# Tuning a minibinder against a Nocardia HIT domain-containing protein

The surface this binder covers lies mostly at the N-terminus of its target, a HIT domain-containing protein from Nocardia. In the modelled complex, that segment is an extended strand offering backbone hydrogen bonds, aliphatic side chains and arginines. The 64-residue minibinder flanks it with its second and third strands and lays a helix across it. All structures and binding effects described here are computed, and none has been measured in a laboratory.

Target sequence: MANELLVLRARVAELENVDGCPFCQRITEQAYEQRYSYEVVRFEPLRPVTPGHQLFVPTRHAEHPDAEAVRTASGYAVAYAETQGEPFNLITSAGAEATQTIDHIHIHYVPRRAGDGLALPWTGQQRTGEVQGPLPRERLHEIVAQDARAYRNEKRGRAE

Starting binder: NTVTLTITPTKYKNYTEVELVLEQKIDDDDDDGRLTREQMKQILLDALKEFLKGIPNHSAEIEV

This is the structural model for those sequences.
Amino acid sequence: MANELLVLRARVAELENVDGCPFCQRITEQAYEQRYSYEVVRFEPLRPVTPGHQLFVPTRHAEHPDAEAVRTASGYAVAYAETQGEPFNLITSAGAEATQTIDHIHIHYVPRRAGDGLALPWTGQQRTGEVQGPLPRERLHEIVAQDARAYRNEKRGRAE
Amino acid sequence: NTVTLTITPTKYKNYTEVELVLEQKIDDDDDDGRLTREQMKQILLDALKEFLKGIPNHSAEIEV
Repeated sequence: MANELLVLRARVAELENVDGCPFCQRITEQAYEQRYSYEVVRFEPLRPVTPGHQLFVPTRHAEHPDAEAVRTASGYAVAYAETQGEPFNLITSAGAEATQTIDHIHIHYVPRRAGDGLALPWTGQQRTGEVQGPLPRERLHEIVAQDARAYRNEKRGRAE
Repeated sequence: NTVTLTITPTKYKNYTEVELVLEQKIDDDDDDGRLTREQMKQILLDALKEFLKGIPNHSAEIEV
């Protein structure tokens, strides 16, 4: 009497298809470039800000705050970044003030290149809330002129 | 020959781990009904497919 035994294992996540969530829809329709295990997909956003811009999105409909979803998606994003070999930002946003428009957690992978002009919280912004929101045209011109003068003065000082 | 399929789901917070075990006990004087390893693997994949029909919207990673 002989026994033969074969084992198969699967990890299965039930997907909550939240009505009106475009990422749930993409995941259900398999409209992504890559799937990582049962837990994360990667695809290009509809309006990439630079060539190579990608989204890493948990397959379950997770919303901020969710540390496990962020940790897992960010882990795959870093592994992907290592294969690309470019400088990059990973960005996730929680709340309207951080420009979140889709509740489903997503990690932006944004490759960075010299002169790409992409802003970060510490670049290309007014300091300390002196002017916020839409500016009158004359004030915008003044701020731009002040920034140009400050840049030229700093460059000239370094040359000295 | 006796063929036994055992399906054991274990629920975790964000996923279910499903273990499917197919065992074939071979009678010494009945070799004609013996499943090959490929036939056993296909039975397991088909069984998983049937199990997943109860979870129509799912994401799964299979380890075989």

Each mutant is built on the running best, initially the starting binder, and compared with it.

## 1. Leu48→Glu

Leu48→Glu, in the binder's helix, is predicted to be tolerated. Leucine rests against target Leu8 and Ala10, whereas glutamate reaches only Leu8. A charge beside hydrophobic residues is often costly, but no net penalty appears here. With no gain either, Leu48 stays.

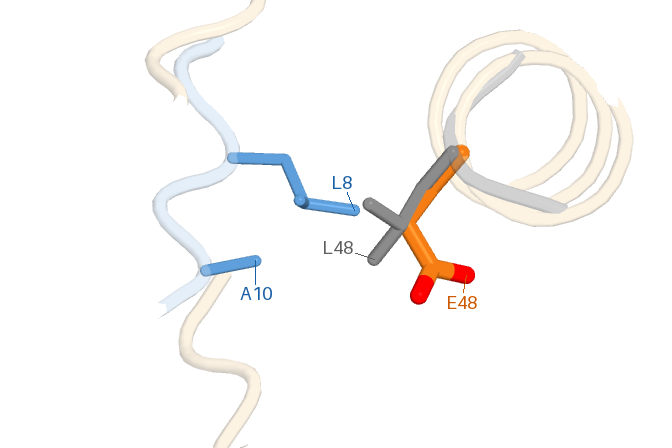
Leu48→Glu near target Leu8 and Ala10, with the old side chain in gray, the new one in orange and target residues in blue. The close-ups each come from a single predicted structure, whose polar contacts are dashed; the text follows the consensus of the predictions, so the two can differ.

## 2. Tyr15→Met, Leu22→Asn, Gln24→Thr, Ile26→Leu

Together, Tyr15→Met, Leu22→Asn, Gln24→Thr and Ile26→Leu bring a large predicted loss and are discarded. Loop residue Tyr15 had lain against target Arg11 and Tyr38, while the others, on the second strand, paired with the backbone of target Leu6, Glu4 and Ala2. The mutant cannot be placed reliably on the target, and no single substitution can be blamed.

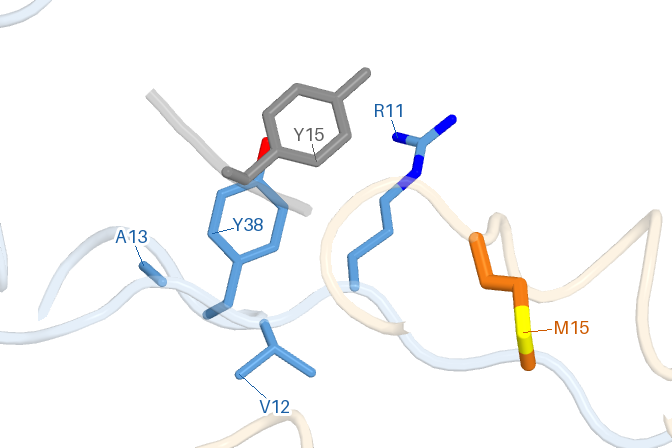
Tyr15→Met, overlaid on the earlier pose, with target Arg11, Val12, Ala13 and Tyr38.

## 3. Ser59→Ala

With Ser59→Ala on the third strand, the mutant comes out ahead in the prediction and becomes the running best. Serine had hydrogen-bonded to target Arg35 and the backbone of Tyr38. Alanine gives up those bonds but still pairs with target Ala13, and nestles among Leu15, Arg35 and Tyr38. A small nonpolar group seems to suit this niche better than a hydroxyl, which must shed water to enter.

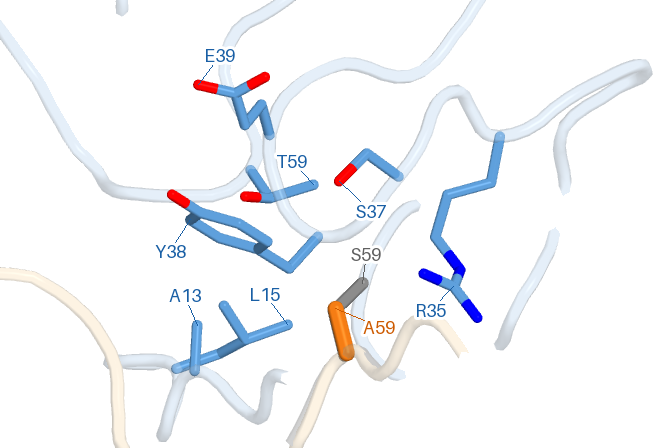
Ser59→Ala among target residues including Ala13, Leu15, Arg35 and Tyr38.

## 4. Asp27→Trp

Asp27→Trp, in the loop after the second strand, leaves the prediction essentially unchanged. Aspartate only grazes target Met1, and tryptophan leans on it more fully. Covering a chain end, which is often mobile, may be worth little. Asp27 is retained.

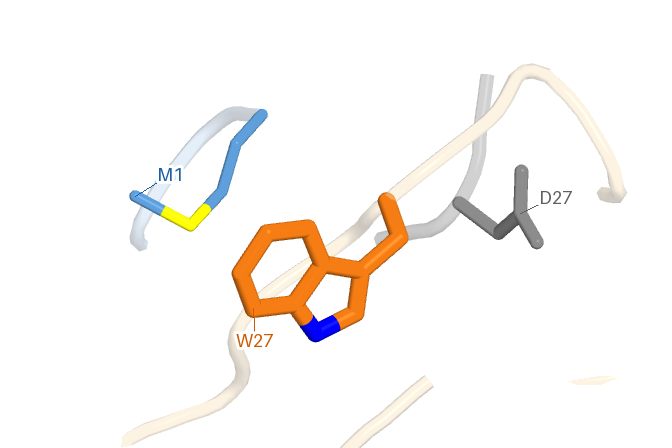
Asp27→Trp beside target Met1.

## 5. Val21→Tyr, Gln24→Tyr, Ile26→Trp, Asn57→Leu

The mutant carrying Val21→Tyr, Gln24→Tyr, Ile26→Trp and Asn57→Leu is a far poorer predicted binder and is dropped. On the second strand, Val21 had touched target Leu5 and Val7, while Gln24 and Ile26 paired with target Glu4 and Ala2. Loop residue Asn57 had hydrogen-bonded to target Thr28 and the Leu15 backbone. Aromatic crowding or the missing Asn57 amide could be responsible, but there is no trustworthy complex to inspect.

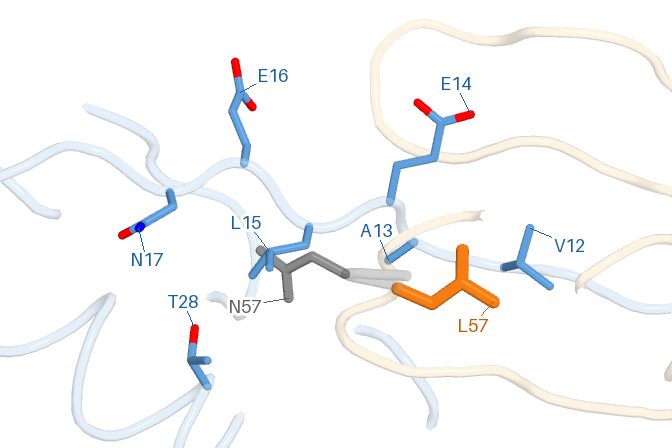
Asn57→Leu with target Val12 through Asn17 and Thr28.

## 6. Tyr15→Trp, Glu19→Pro, Val21→Ala, Lys25→Arg

Combining Tyr15→Trp, Glu19→Pro, Val21→Ala and Lys25→Arg is predicted to be severely damaging, and none is kept. No dependable binding mode emerges. Glu19, midway along the second strand, had formed a salt bridge with target Arg9. Proline removes that charge and tends to distort strands, making it a plausible cause, although its effect is not separated from the others.

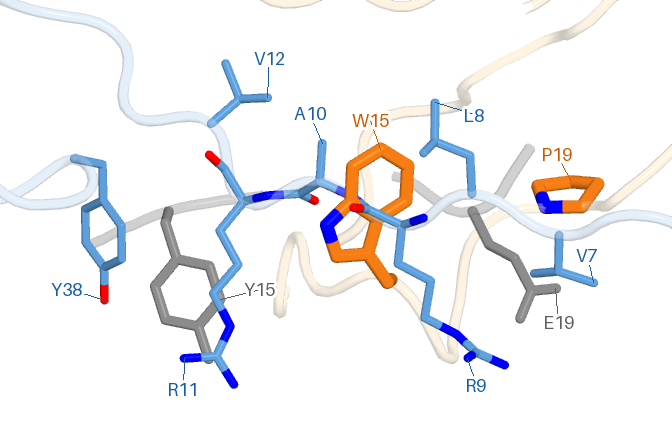
Tyr15→Trp and Glu19→Pro, superposed on the earlier pose, with target Val7 through Val12 and Tyr38.

## 7. Ala60→Val

Ala60→Val, on the third strand, comes out level in the prediction. Either residue touches target Val12 and bonds to target Arg35 through its backbone. There appears to be room for a branched side chain but no reward for it, so alanine remains.

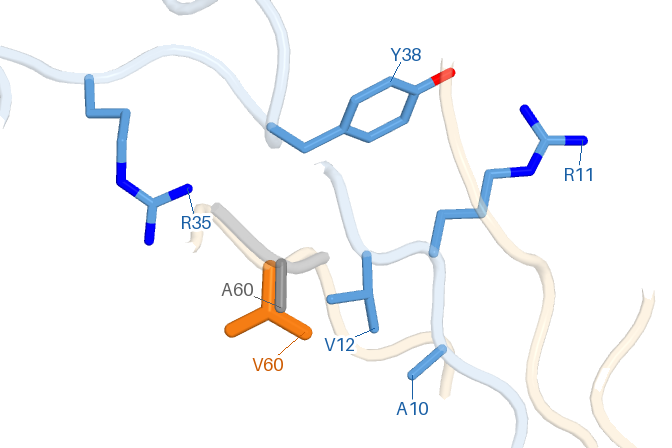
Ala60→Val with nearby target residues, including Val12 and Arg35.

## 8. Lys13→Glu, Val18→Ala, Leu20→Met, Glu61→Trp

As a group, Lys13→Glu, Val18→Ala, Leu20→Met and Glu61→Trp are predicted to be tolerated, though they are not adopted. Loop position 13 has no lasting target contact in either form. Strand positions 18, 20 and 61 keep their backbone pairing with target Ala10, Leu8 and Arg11. Tryptophan loses glutamate's hydrogen bond to target Ser37 but adds contact with Arg11. The preserved pairing may be why so much change matters so little.

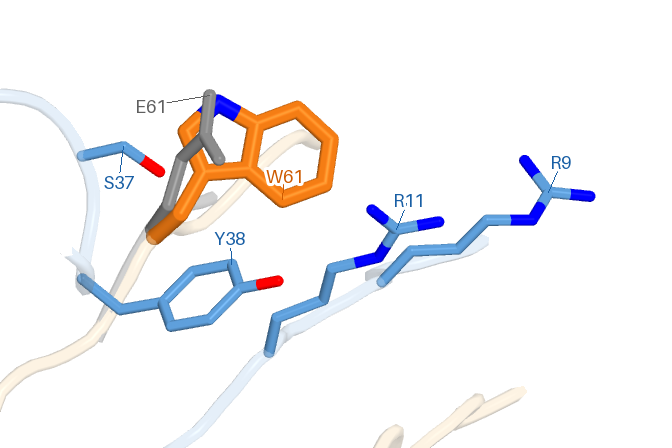
Glu61→Trp with target Arg9, Arg11, Ser37 and Tyr38.

## 9. Ala59→Lys

Ala59→Lys gives a predicted loss, so alanine stays. This third-strand position still pairs with target Ala13, but it no longer fits against target Leu15, Arg35 and Tyr38. Lysine is probably too long for the niche, and its positive charge may be unwelcome near Arg35. Both serine and lysine thus trail the small, nonpolar alanine.

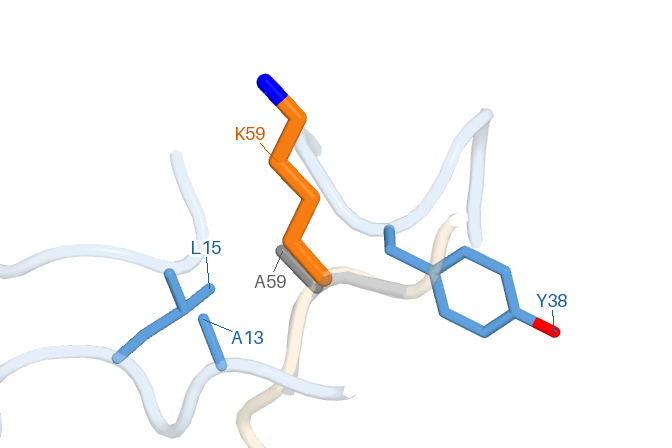
Ala59→Lys, with the earlier binder overlaid on the new pose, near target Ala13, Leu15 and Tyr38.

## 10. Lys25→Asp, Glu63→Asp

Lys25→Asp and Glu63→Asp together yield a predicted gain, and both enter the running best. On the second strand, Lys25 had only brushed target Met1 through Asn3, whereas Asp25 hydrogen-bonds to Asn3. Near the binder's C-terminus, the shorter Asp63 keeps its backbone pairing with target Arg9 but loses glutamate's salt bridge to Arg11. The new bond to Asn3 is an appealing explanation, but neither substitution is tested alone.

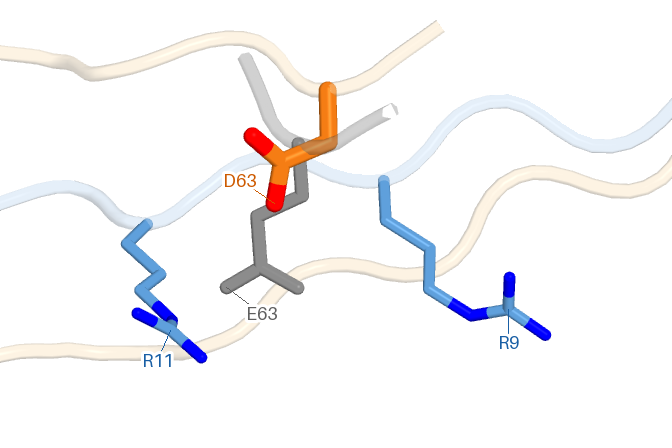
Glu63→Asp beside target Arg9 and Arg11.

## 11. Asn14→His

Asn14→His, in the loop before the second strand, is predicted to be advantageous and is carried forward. Asparagine had rested on target Arg60, and histidine does the same while also hydrogen-bonding to target Glu68. Asparagine made that bond in the starting complex, so the ring may simply hold it more consistently.

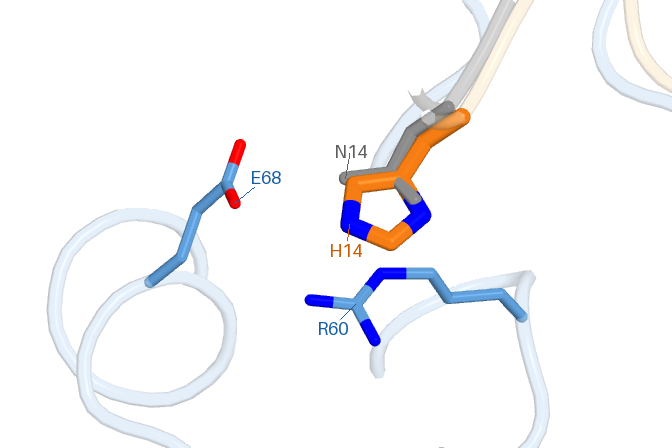
Asn14→His beside target Arg60 and Glu68.

## 12. Ile7→Tyr, Leu22→Val, Asp31→Glu, Leu44→Gln

The mutant carrying Ile7→Tyr, Leu22→Val, Asp31→Glu and Leu44→Gln is a better predicted binder and becomes the running best. Positions 7, on the first strand, and 31, in a loop, make no persistent target contact, and position 22 pairs with target Leu6 as before.

In the helix, Leu44 had lain across target Leu6, Val7 and Leu8. Glutamine still touches both leucines and adds a hydrogen bond to the Leu6 backbone. Binder Met40, Lys41 and Phe51 also gain contact with target Glu4, Leu6 and Val12, respectively. The helix may sit better, but the gain belongs to the whole set.

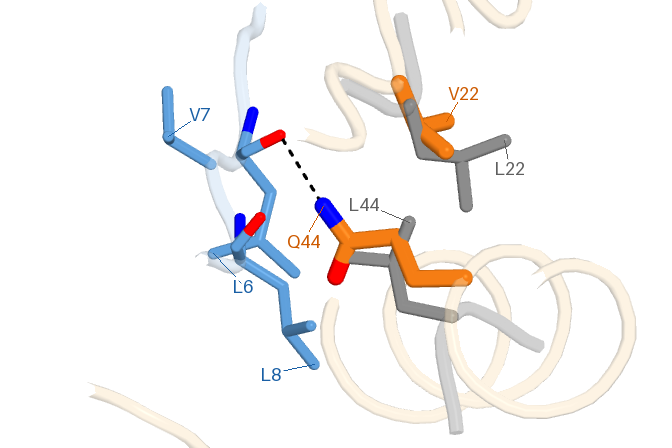
Leu44→Gln and Leu22→Val with target Leu6, Val7 and Leu8.

## 13. His14→Asn, Thr16→Ser, Leu20→Ile, Glu61→Asp

With His14→Asn, Thr16→Ser, Leu20→Ile and Glu61→Asp, the mutant comes out far behind in the prediction and is set aside. The first substitution undoes an earlier gain, and the others alter strand residues that had paired with target Val12, Leu8 and Arg11. The mutant's placement is too uncertain for contacts to explain the result. Substitutions that each look conservative can still be costly together.

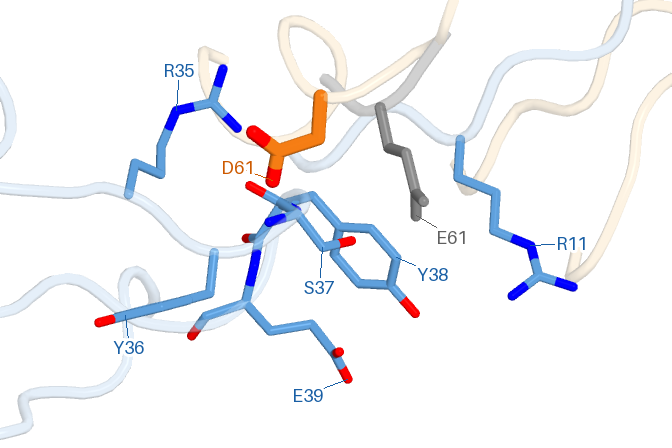
Glu61→Asp, overlaid on the earlier pose, with target Arg11 and Arg35 through Glu39.

## 14. Gln44→Met

Gln44→Met, in the helix, is predicted to be damaging, and glutamine is kept. Methionine covers target Leu6, Val7 and Leu8, as the original leucine did, but lacks glutamine's hydrogen bond to the Leu6 backbone. Binder Lys41 also loses touch with Leu6. This suggests that satisfying a backbone polar group is worth more here than extra hydrophobic contact, and it supports a role for Gln44 in mutant 12.

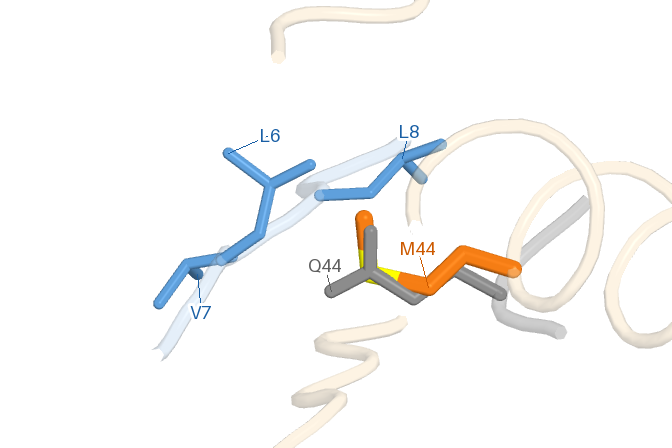
Gln44→Met with target Leu6, Val7 and Leu8.

## 15. Tyr15→Asp

Tyr15→Asp produces a large predicted loss, so tyrosine stays. From its loop, the ring had spread over target Arg11, Ala13 and Tyr38, and with aspartate no credible complex is obtained. A short carboxylate presumably cannot replace that broad surface, even with an arginine nearby. Mutants 2 and 6 also replaced Tyr15, which may have contributed to their losses.

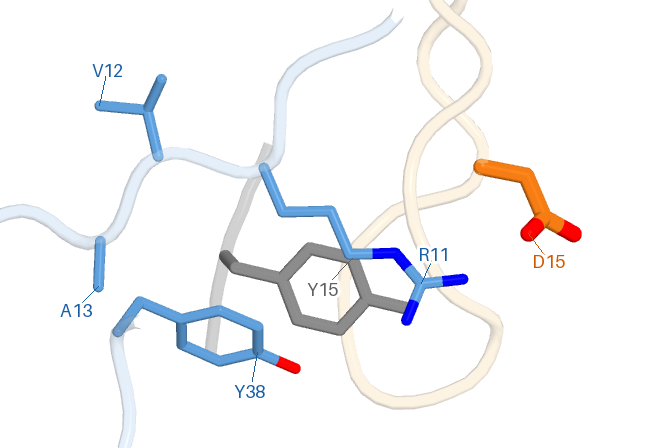
Tyr15→Asp, superposed on the earlier pose, with target Arg11, Val12, Ala13 and Tyr38.

## 16. Val22→Leu

Val22→Leu restores the original second-strand residue and makes no appreciable difference to the prediction. Both residues pair with target Leu6 through the backbone, so valine is unlikely to have driven the gain in mutant 12. The running best keeps Val22.

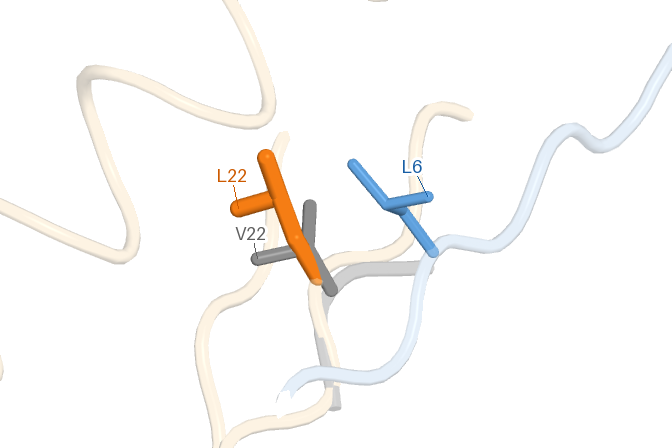
Val22→Leu beside target Leu6.

## 17. Ile55→Val

Ile55→Val, in the loop after the helix, is predicted to be neutral. Both side chains lie against target Glu14, suggesting that isoleucine's extra carbon adds little. The substitution is not taken up.

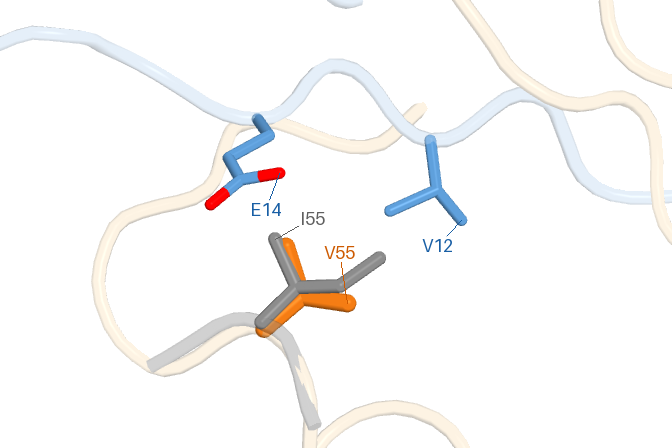
Ile55→Val near target Val12 and Glu14.

## 18. Glu17→Tyr

Glu17→Tyr, on the second strand, makes a poorer predicted binder and is rejected. Glutamate had formed a salt bridge with target Arg11, whereas tyrosine leans on target Arg9 and hydrogen-bonds to it. Binder Glu61 and Asp63 pick up salt bridges to Arg11, but these apparently do not make up for the original charge pair.

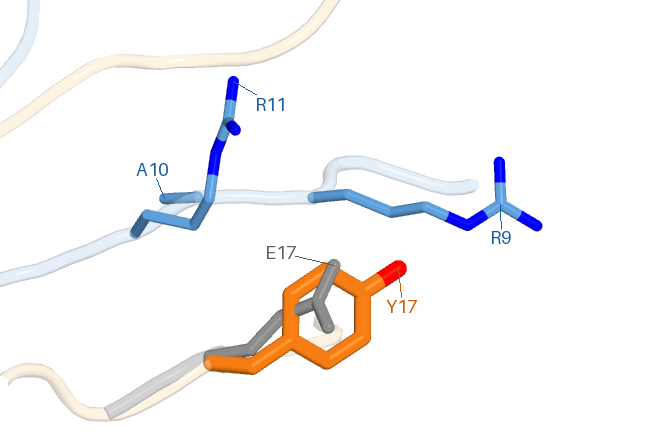
Glu17→Tyr with target Arg9, Ala10 and Arg11.

## The resulting design

The overall best is mutant 12, a far better predicted binder than the starting design, with a confidently modelled interface. It carries Ile7→Tyr, Asn14→His, Leu22→Val, Lys25→Asp, Asp31→Glu, Leu44→Gln, Ser59→Ala and Glu63→Asp.

Final binder: NTVTLTYTPTKYKHYTEVELVVEQDIDDDDEDGRLTREQMKQIQLDALKEFLKGIPNHAAEIDV

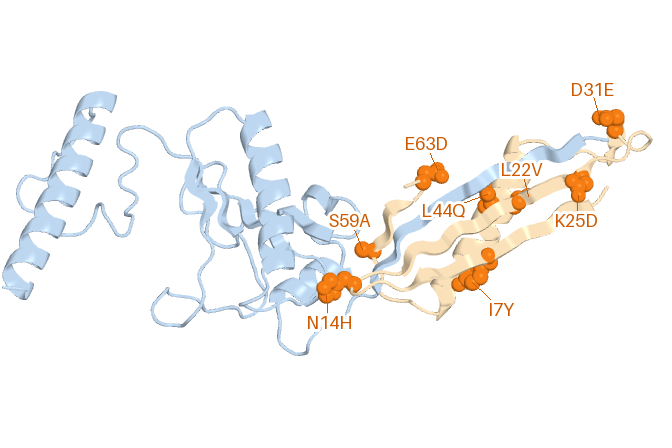
The whole final complex, with the target in pale blue, the binder in pale orange and side chains that differ from the start as orange spheres.

## What this target wants from a binder

The predictions favor backbone pairing along both edges of the target's N-terminal strand, through the even-numbered binder positions from 16 to 26 on one side and 57, 59, 61 and 63 on the other.

Among binder side chains, they favor tyrosine at 15 to cover target Arg11, Ala13 and Tyr38, an acid at 17 to meet Arg11, and histidine at 14 to reach Arg60 and Glu68. Position 44 does best with glutamine, whose amide can bond to the target backbone, and position 59 with a small, nonpolar alanine. Aspartates at 25 and 63 are favored as a pair. Positions 22, 27, 48, 55 and 60 accept the single substitutions tried without predicted benefit.

The predictions argue against a long, charged residue at 59, aspartate at 15, tyrosine at 17 and methionine at 44. Proline or several bulky aromatics in the second strand also look risky, though that evidence comes only from combined substitutions.